User: What surface of the Type VII secretion system protein EssD-like domain-containing protein, from the Terrabacteria group, is there for this 64-residue minibinder to cover?

Target: MTGKGLKEYVGNAFDAAGKLKPDVKYKAGEHQYDYETDHLGRIEKFSADDLKLTARDDRLPHDPKTPGKESGDHAGHLAGDRFGGSPELDNLVSQSSNINLSQYKKIENEWAKALNTKPPKHVSVDVKVNYDGDSLRPSGFKVTYEIDGKITVRNLTN

Starting binder: QNYYYSDDDFPYDPELLGDNYEDPPQGSTDEEFLDFYRKNYPLYAEKLEEFLEKYRQSEEEAAQ

Predicted structure:
Amino acid sequence: MTGKGLKEYVGNAFDAAGKLKPDVKYKAGEHQYDYETDHLGRIEKFSADDLKLTARDDRLPHDPKTPGKESGDHAGHLAGDRFGGSPELDNLVSQSSNINLSQYKKIENEWAKALNTKPPKHVSVDVKVNYDGDSLRPSGFKVTYEIDGKITVRNLTN
Amino acid sequence: QNYYYSDDDFPYDPELLGDNYEDPPQGSTDEEFLDFYRKNYPLYAEKLEEFLEKYRQSEEEAAQ
Repeated sequence: MTGKGLKEYVGNAFDAAGKLKPDVKYKAGEHQYDYETDHLGRIEKFSADDLKLTARDDRLPHDPKTPGKESGDHAGHLAGDRFGGSPELDNLVSQSSNINLSQYKKIENEWAKALNTKPPKHVSVDVKVNYDGDSLRPSGFKVTYEIDGKITVRNLTN
Repeated sequence: QNYYYSDDDFPYDPELLGDNYEDPPQGSTDEEFLDFYRKNYPLYAEKLEEFLEKYRQSEEEAAQ
């Protein structure tokens, strides 16, 4: 059935005003990870079938102006810089400081540890971003990841 | 030259959390998370609070 919420890939995630296009799929970052937006142009999904470490030596400076940012929030990467995530709003959401520096960071450290084994373990990731109503600030994250066949699910409240 | 602090600059040290570490309750506010760490993991909380102040100032400067 055509048109029933089916999303198409676009080459540029941003519209002429610099906002994310609604209801699209796009790729972003060094390793071209997959993303989707919802009907309000909010990032609702990030996925990496084959997560990789960045080939860069230096961290990229990121855009601090994430949608729906509240006092004390951070511009949080869905794909961290160490995994080659984009520093632009196509990969960034507003996160509480404890999500950014503790809960999500801990999960990313598991991924990095797996990728640094010899040989590297395979890591796949799926992050569903939840929102309440029409808020531009995520209400939570469902992080599903698989490391060498073992699947883990973490539900984070933002 | 502007340097933007990010979560990758946080000197995360799991030894300050120990082998029996448990996450704070889900749904906690940032203040409740900070109080959780101050109570249960005071050395980690000290490092976290130092970084949060640098991070906050870096984000304000980048937004100007």

Expert: The site centres on a helical stretch of the target from S97 to K113, flanked by strand residues around H74 and L156 and by loops bearing R59 and R82. All structures and binding effects here are computed, and none is measured.

User: Each candidate mutates the best binder so far, the parent. What does F51→D do to the starting one?

Expert: The predicted effect is negative. An aromatic ring in the binder's second helix gives way to a short acid, which generally suits helices poorly. Neither design has a reliable placement on the target, so contacts cannot explain the result.

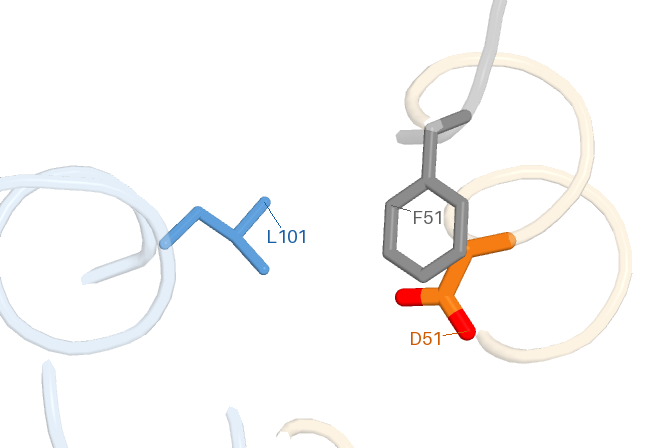
F51→D near target L101, with the old side chain in gray, the new one in orange and the target in blue. Here and below, any dashes link polar atoms that lie close in one sampled model; the discussion ignores those that don't recur across predictions.

User: What about D9→K/D23→E/Y55→D/E59→N?

Expert: This also has a negative predicted effect. In the binder's loops, one charge is reversed and one acid lengthened, while the second helix trades a ring for an acid and an acid for an amide. The docking remains too uncertain to suggest a cause.

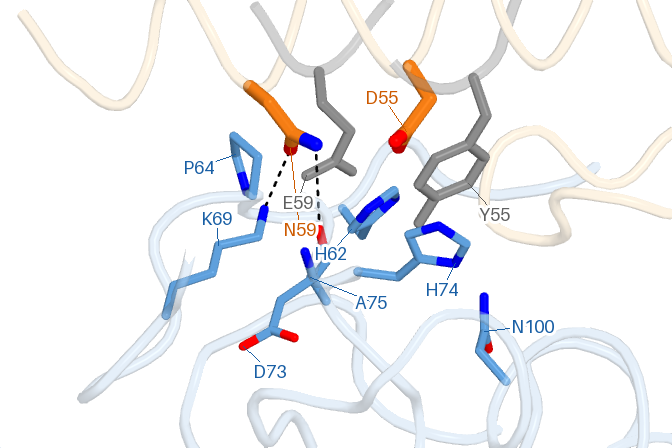
E59→N and Y55→D with target residues including K69, H74 and A75.

User: And F51→M/A62→F?

Expert: Again the predicted effect is negative. The second helix loses a ring at one position and gains one near its end, with no dependable contacts to interpret.

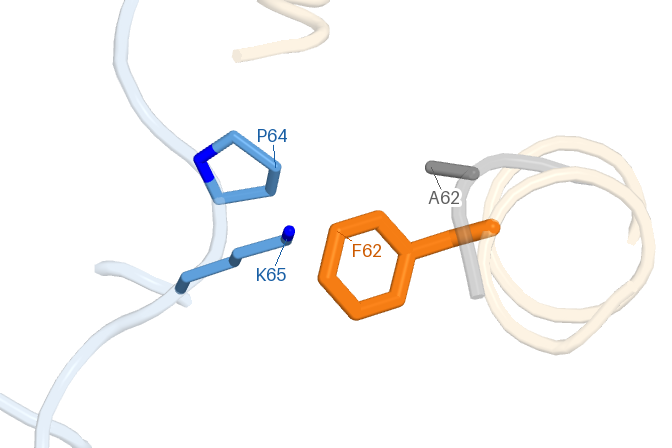
A62→F beside target P64 and K65, with the old binder laid onto the new pose.

User: How does Y4→E/A62→I fare?

Expert: The prediction is essentially unchanged. An acid in the binder's opening loop and a branched side chain late in the second helix leave its placement unresolved.

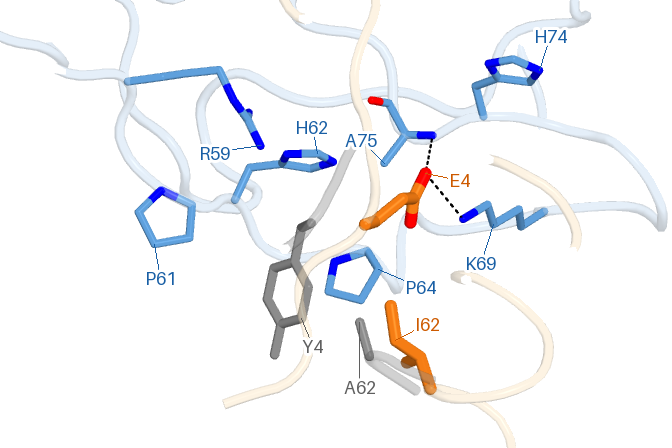
Y4→E and A62→I with target residues including R59, H62 and H74.

User: What does Y55→R do?

Expert: Its predicted effect is neutral. A long, positively charged side chain replaces a ring in the second helix without settling the binder onto the target. The starting design is still the parent.

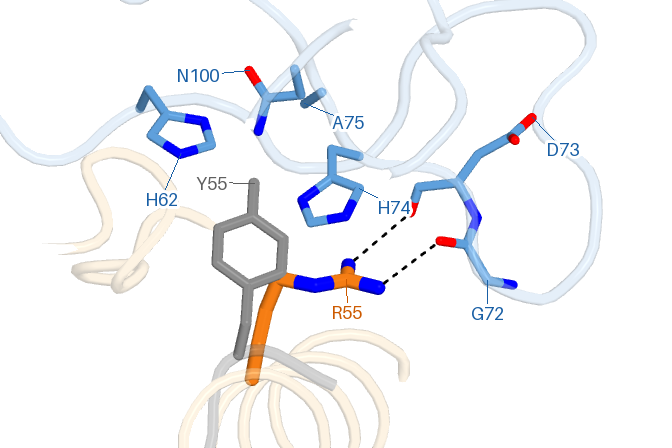
Y55→R with target residues including D73, H74 and A75.

User: What about N2→P/F33→Y?

Expert: The predicted effect is positive, and this candidate becomes the parent. The binder now has a credible placement, with Y33 of its first helix resting against target N98. Tyrosine keeps the ring and adds a hydroxyl, which may suit that polar patch. Binder P2 makes no lasting contact but could stiffen the opening loop, so neither mutation can take the credit alone.

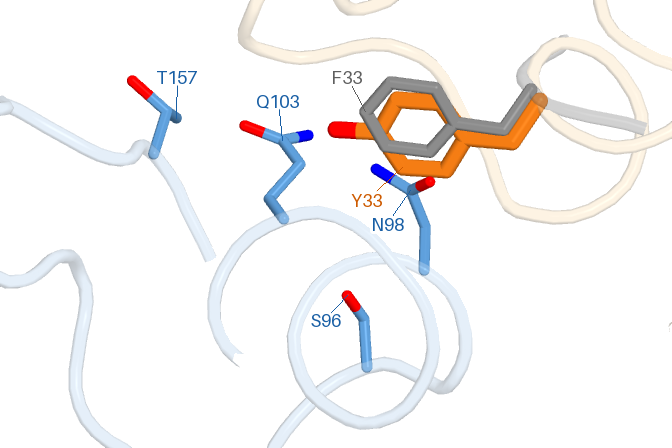
F33→Y with target S96, N98, Q103 and T157.

User: And L52→Q/Y55→Q?

Expert: The pair has a negative predicted effect. In the parent's second helix, L52 lies against target L101 and Y55 against target H74. With glutamine at both, the docking becomes uncertain again, perhaps because the amides supply too little nonpolar surface.

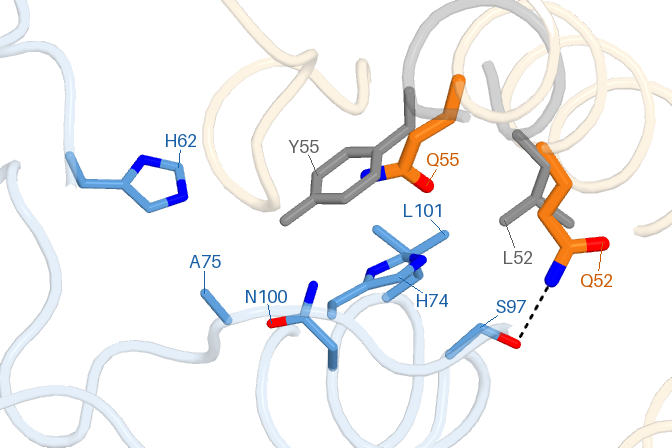
Y55→Q and L52→Q with target residues including H74 and L101.

User: How does F10→L/D23→L fare?

Expert: The predicted effect is strongly positive, and both loop mutations are kept. Binder F10 leans on target L101, whereas L10 lies against target K105 and hydrogen-bonds to it through the backbone. Binder D23 touches target Q103 and forms a salt bridge with K106; L23 gives up that bridge and nestles against target S102, Q103 and K106.

Nearby, the backbones of binder Y21 and P24 gain hydrogen bonds to target K106 and Q103, although binder D7 loses its bridge to target K105. The carbon stems of lysine and glutamine may make a good bed for leucine, but the two mutations' shares cannot be separated.

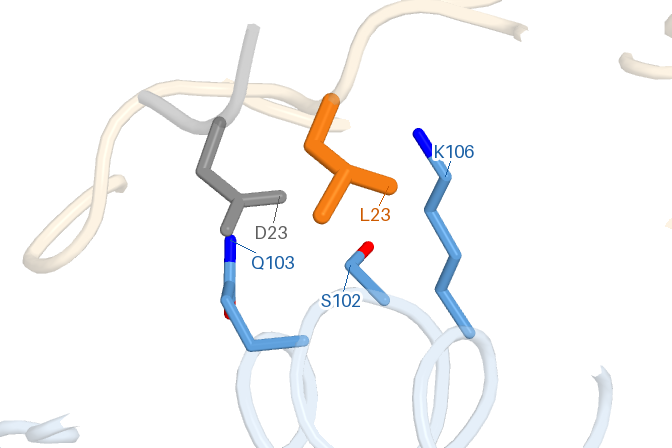
D23→L with target S102, Q103 and K106.

User: What about Y3→M/L10→I?

Expert: The predicted effect is about nil, so the parent stays. Binder Y3 rests on target R59, while M3 reaches target H62 and P64, with backbone hydrogen bonds to H62. Binder I10 loses leucine's hold on target K105 and only grazes L101. The gains and losses along this loop may cancel.

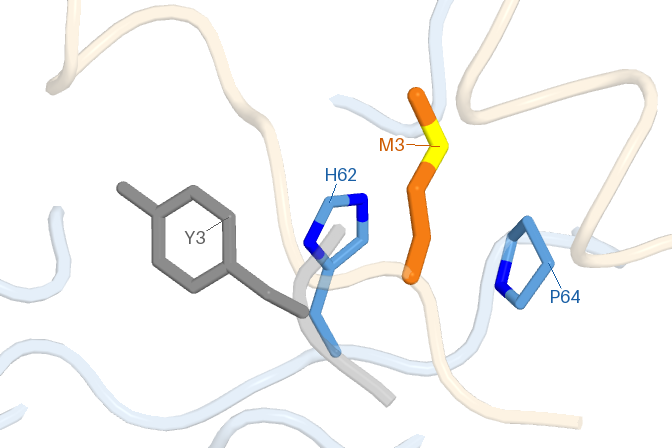
Y3→M beside target H62 and P64, with the old binder laid onto the new pose.

User: What does Y55→R do in this parent?

Expert: Here the predicted effect is positive, and the mutation is carried forward. Binder Y55 lies against target H74 and hydrogen-bonds to the backbone of A75. Arginine keeps the packing and hydrogen-bonds to target H74 and the backbone of D73, despite approaching the like charge of target K69. Binder D7 also regains its bridge to target K105, while binder E59 loses one to K69. The same mutation is neutral in the starting design, which suggests that it helps only once the rest of the binder is seated.

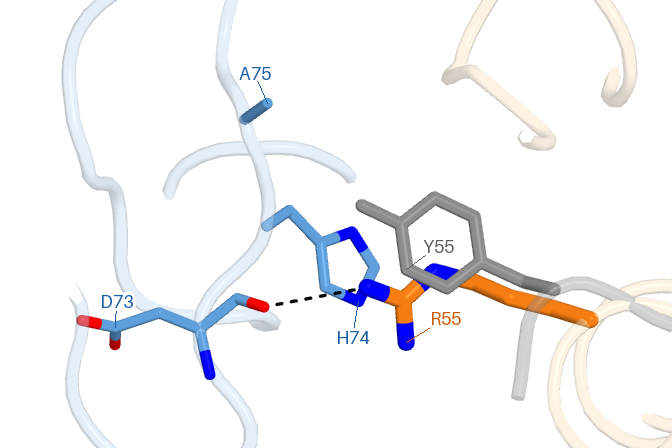
Y55→R with target D73, H74 and A75.

User: And S6→V/Q26→K?

Expert: The predicted effect is strongly negative. In the parent's loops, S6 hydrogen-bonds to target R59, and Q26 fits against target Q103 and L156 while bonding to the backbone of N155 and T157. The candidate has no trustworthy placement. Valine lacks the hydroxyl, and lysine cannot both donate and accept hydrogen bonds as an amide does, so either could be responsible.

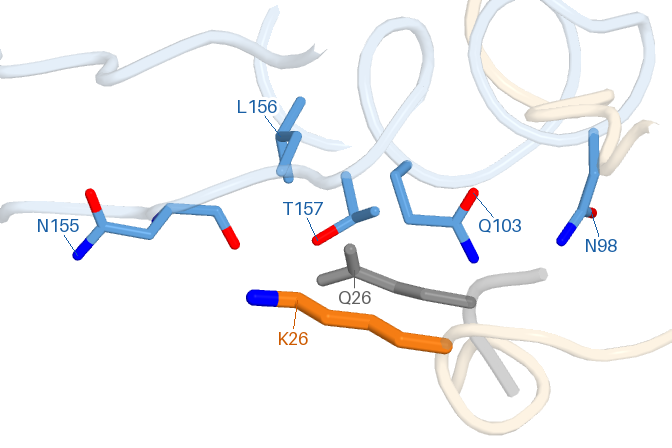
Q26→K with target Q103, N155, L156 and T157, the variant laid onto the parent's pose.

User: How does D7→A/N20→D/T29→S/F51→Y fare?

Expert: Together they have a positive predicted effect, and all four enter the parent. Binder A7 keeps the backbone hydrogen bond to target K105, giving up aspartate's salt bridge but also its closeness to the acidic target E108. Binder D20 turns a hydrogen bond with target K106 into a salt bridge.

Loop position 29 makes no steady contact either way, and helical Y51 sits on target L101 as phenylalanine does. Binder D8 also gains contacts with target R82. Better charge matching is a plausible reason, though no mutation is isolated.

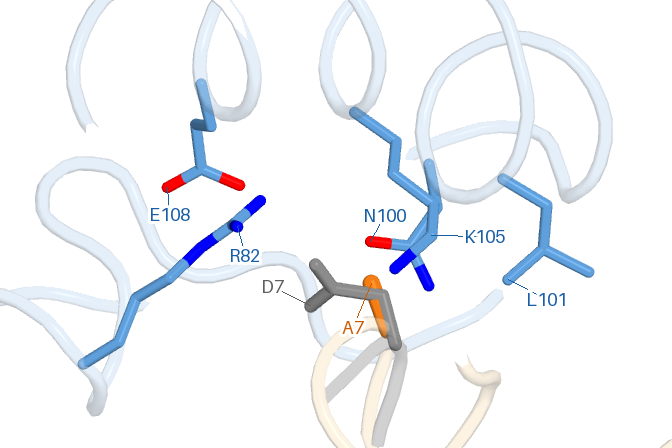
D7→A with target residues including R82, K105 and E108.

User: What about L10→F/L52→D?

Expert: A large negative effect is predicted. Binder F10 retains the backbone bond to target K105 but loses leucine's packing against L101 and K105. Binder L52 only brushes target L101, and D52 only brushes H74. The bridge from binder D20 to target K106 also disappears. The ring may fit poorly, the acid may unsettle the second helix, or both.

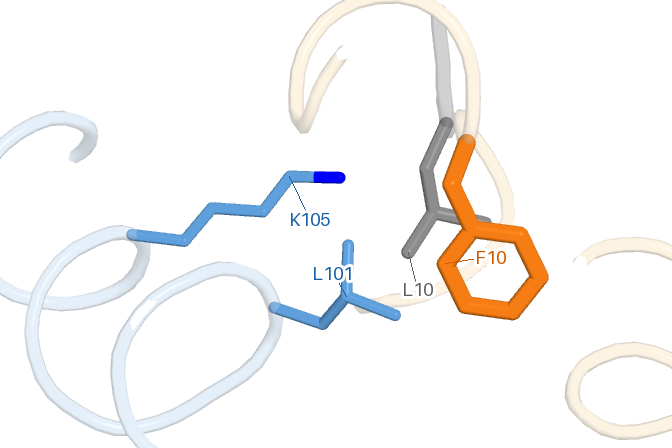
L10→F with target L101 and K105.

User: And D8→F/D9→S/L23→V/L52→D?

Expert: This candidate's predicted effect is strongly negative. Binder D8 and D9 form salt bridges with target R82 and R59 respectively, whereas F8 and S9 hardly reach R59. The binder shifts, and its Y3, Y4 and S6 lose their hydrogen bonds to that arginine. Binder V23 keeps leucine's partners, and D52 skims target H74. Losing the loop acids is a likely cause, but L52→D appears in the previous candidate too and may contribute.

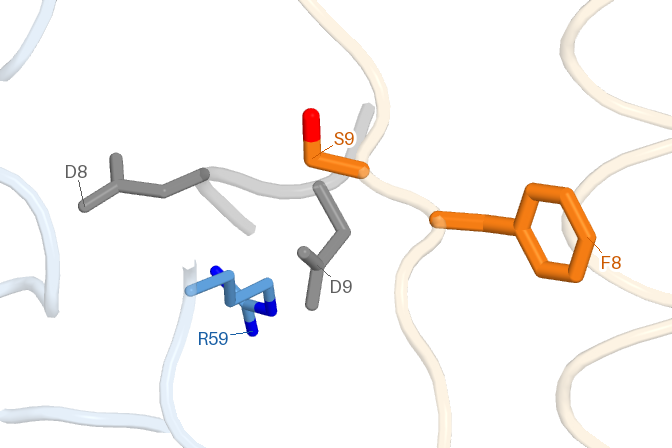
D8→F and D9→S near target R59, with the old binder laid onto the new pose.

User: What does A7→D/L23→D/Q26→E/D30→E do?

Expert: The predicted effect is negative by a wide margin, and the docking becomes unreliable. Acids return to binder position 7, near target E108, and to position 23, where leucine lies along the target helix. Binder E26 lacks the amide that can donate hydrogen bonds to the target backbone at N155 and T157. Any of these could matter, while the parent's D30 makes only glancing contact with target S97.

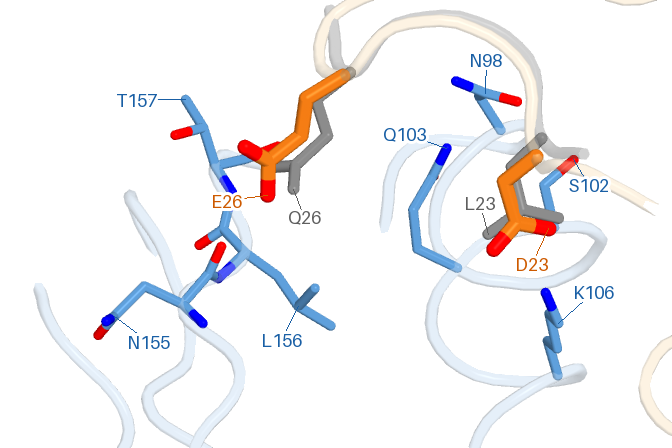
Q26→E and L23→D with target residues including Q103, K106 and T157, the variant laid onto the parent's pose.

User: And D30→E alone?

Expert: No real change is predicted, and the parent stays. This first-helix position goes from grazing target S97 to having no consistent partner. That points to the other three mutations as the source of the previous loss.

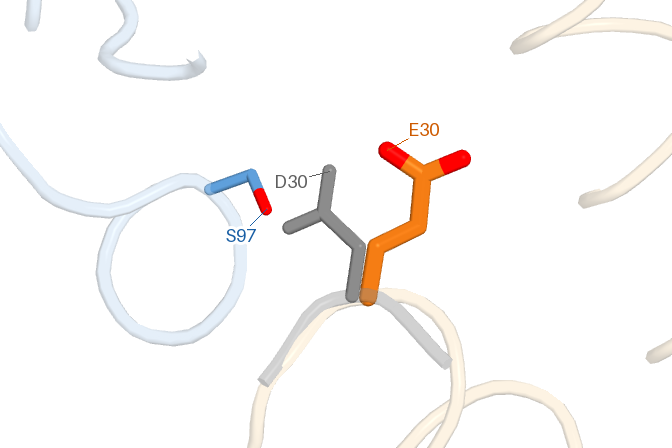
D30→E with target S97.

User: How does A7→F fare?

Expert: Its predicted effect is strongly negative. Binder F7 loses the backbone bond to target K105 and scarcely meets R59. Binder Y3 and Y4 lose their hydrogen bonds to target R59, and Y4 moves from target P64 to P61, H62 and D63. Both alanine and aspartate can support the K105 bond, so the ring is probably too bulky for this loop arrangement.

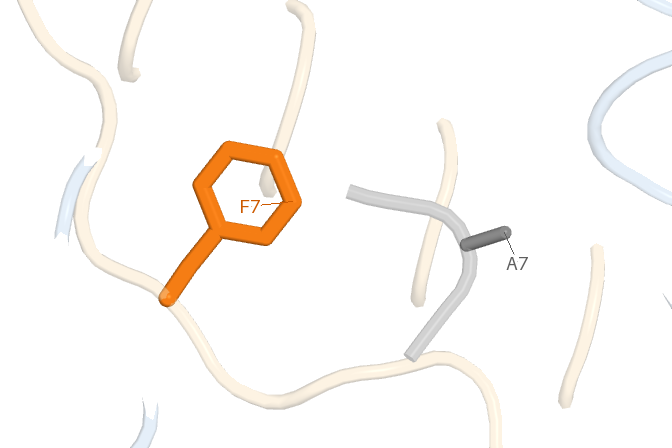
A7→F, with the old binder laid onto the new pose and no target residue close enough to draw.

User: Which design is best overall?

Expert: It is the one carrying N2→P/D7→A/F10→L/N20→D/D23→L/T29→S/F33→Y/F51→Y/Y55→R. Relative to the start, the predicted effect is strongly positive, and the interface is modelled with confidence.

Final binder: QPYYYSADDLPYDPELLGDDYELPPQGSSDEEYLDFYRKNYPLYAEKLEEYLEKRRQSEEEAAQ

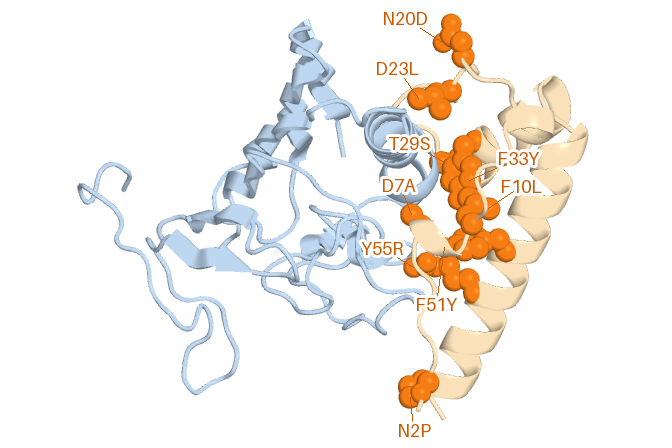
The whole final complex, with the target pale blue, the binder pale orange and side chains that differ from the start as orange spheres.

User: What does this target want from a binder?

Expert: The predictions favor a long binder loop lying along the target helix, with leucines at 10 and 23 against target L101 to K106 and backbone hydrogen bonds alongside. They favor acids at binder 8, 9 and 20, facing target R82, R59 and K106, and a small residue at 7. Binder S6 offers a hydroxyl to target R59, and binder Q26 an amide to the target strand around L156.

From the binder's helices, the favored side chains are tyrosine at 33 against target S97 and N98, an aromatic ring at 51 on target L101, and arginine at 55 on target H74.

The predictions argue most directly against bulk at binder 7. Less certainly, because those mutations come in groups, they disfavor stripping the acids from 8 and 9, losing the hydroxyl at 6, restoring phenylalanine at 10, placing charges at 23 or 26, and making 52 polar.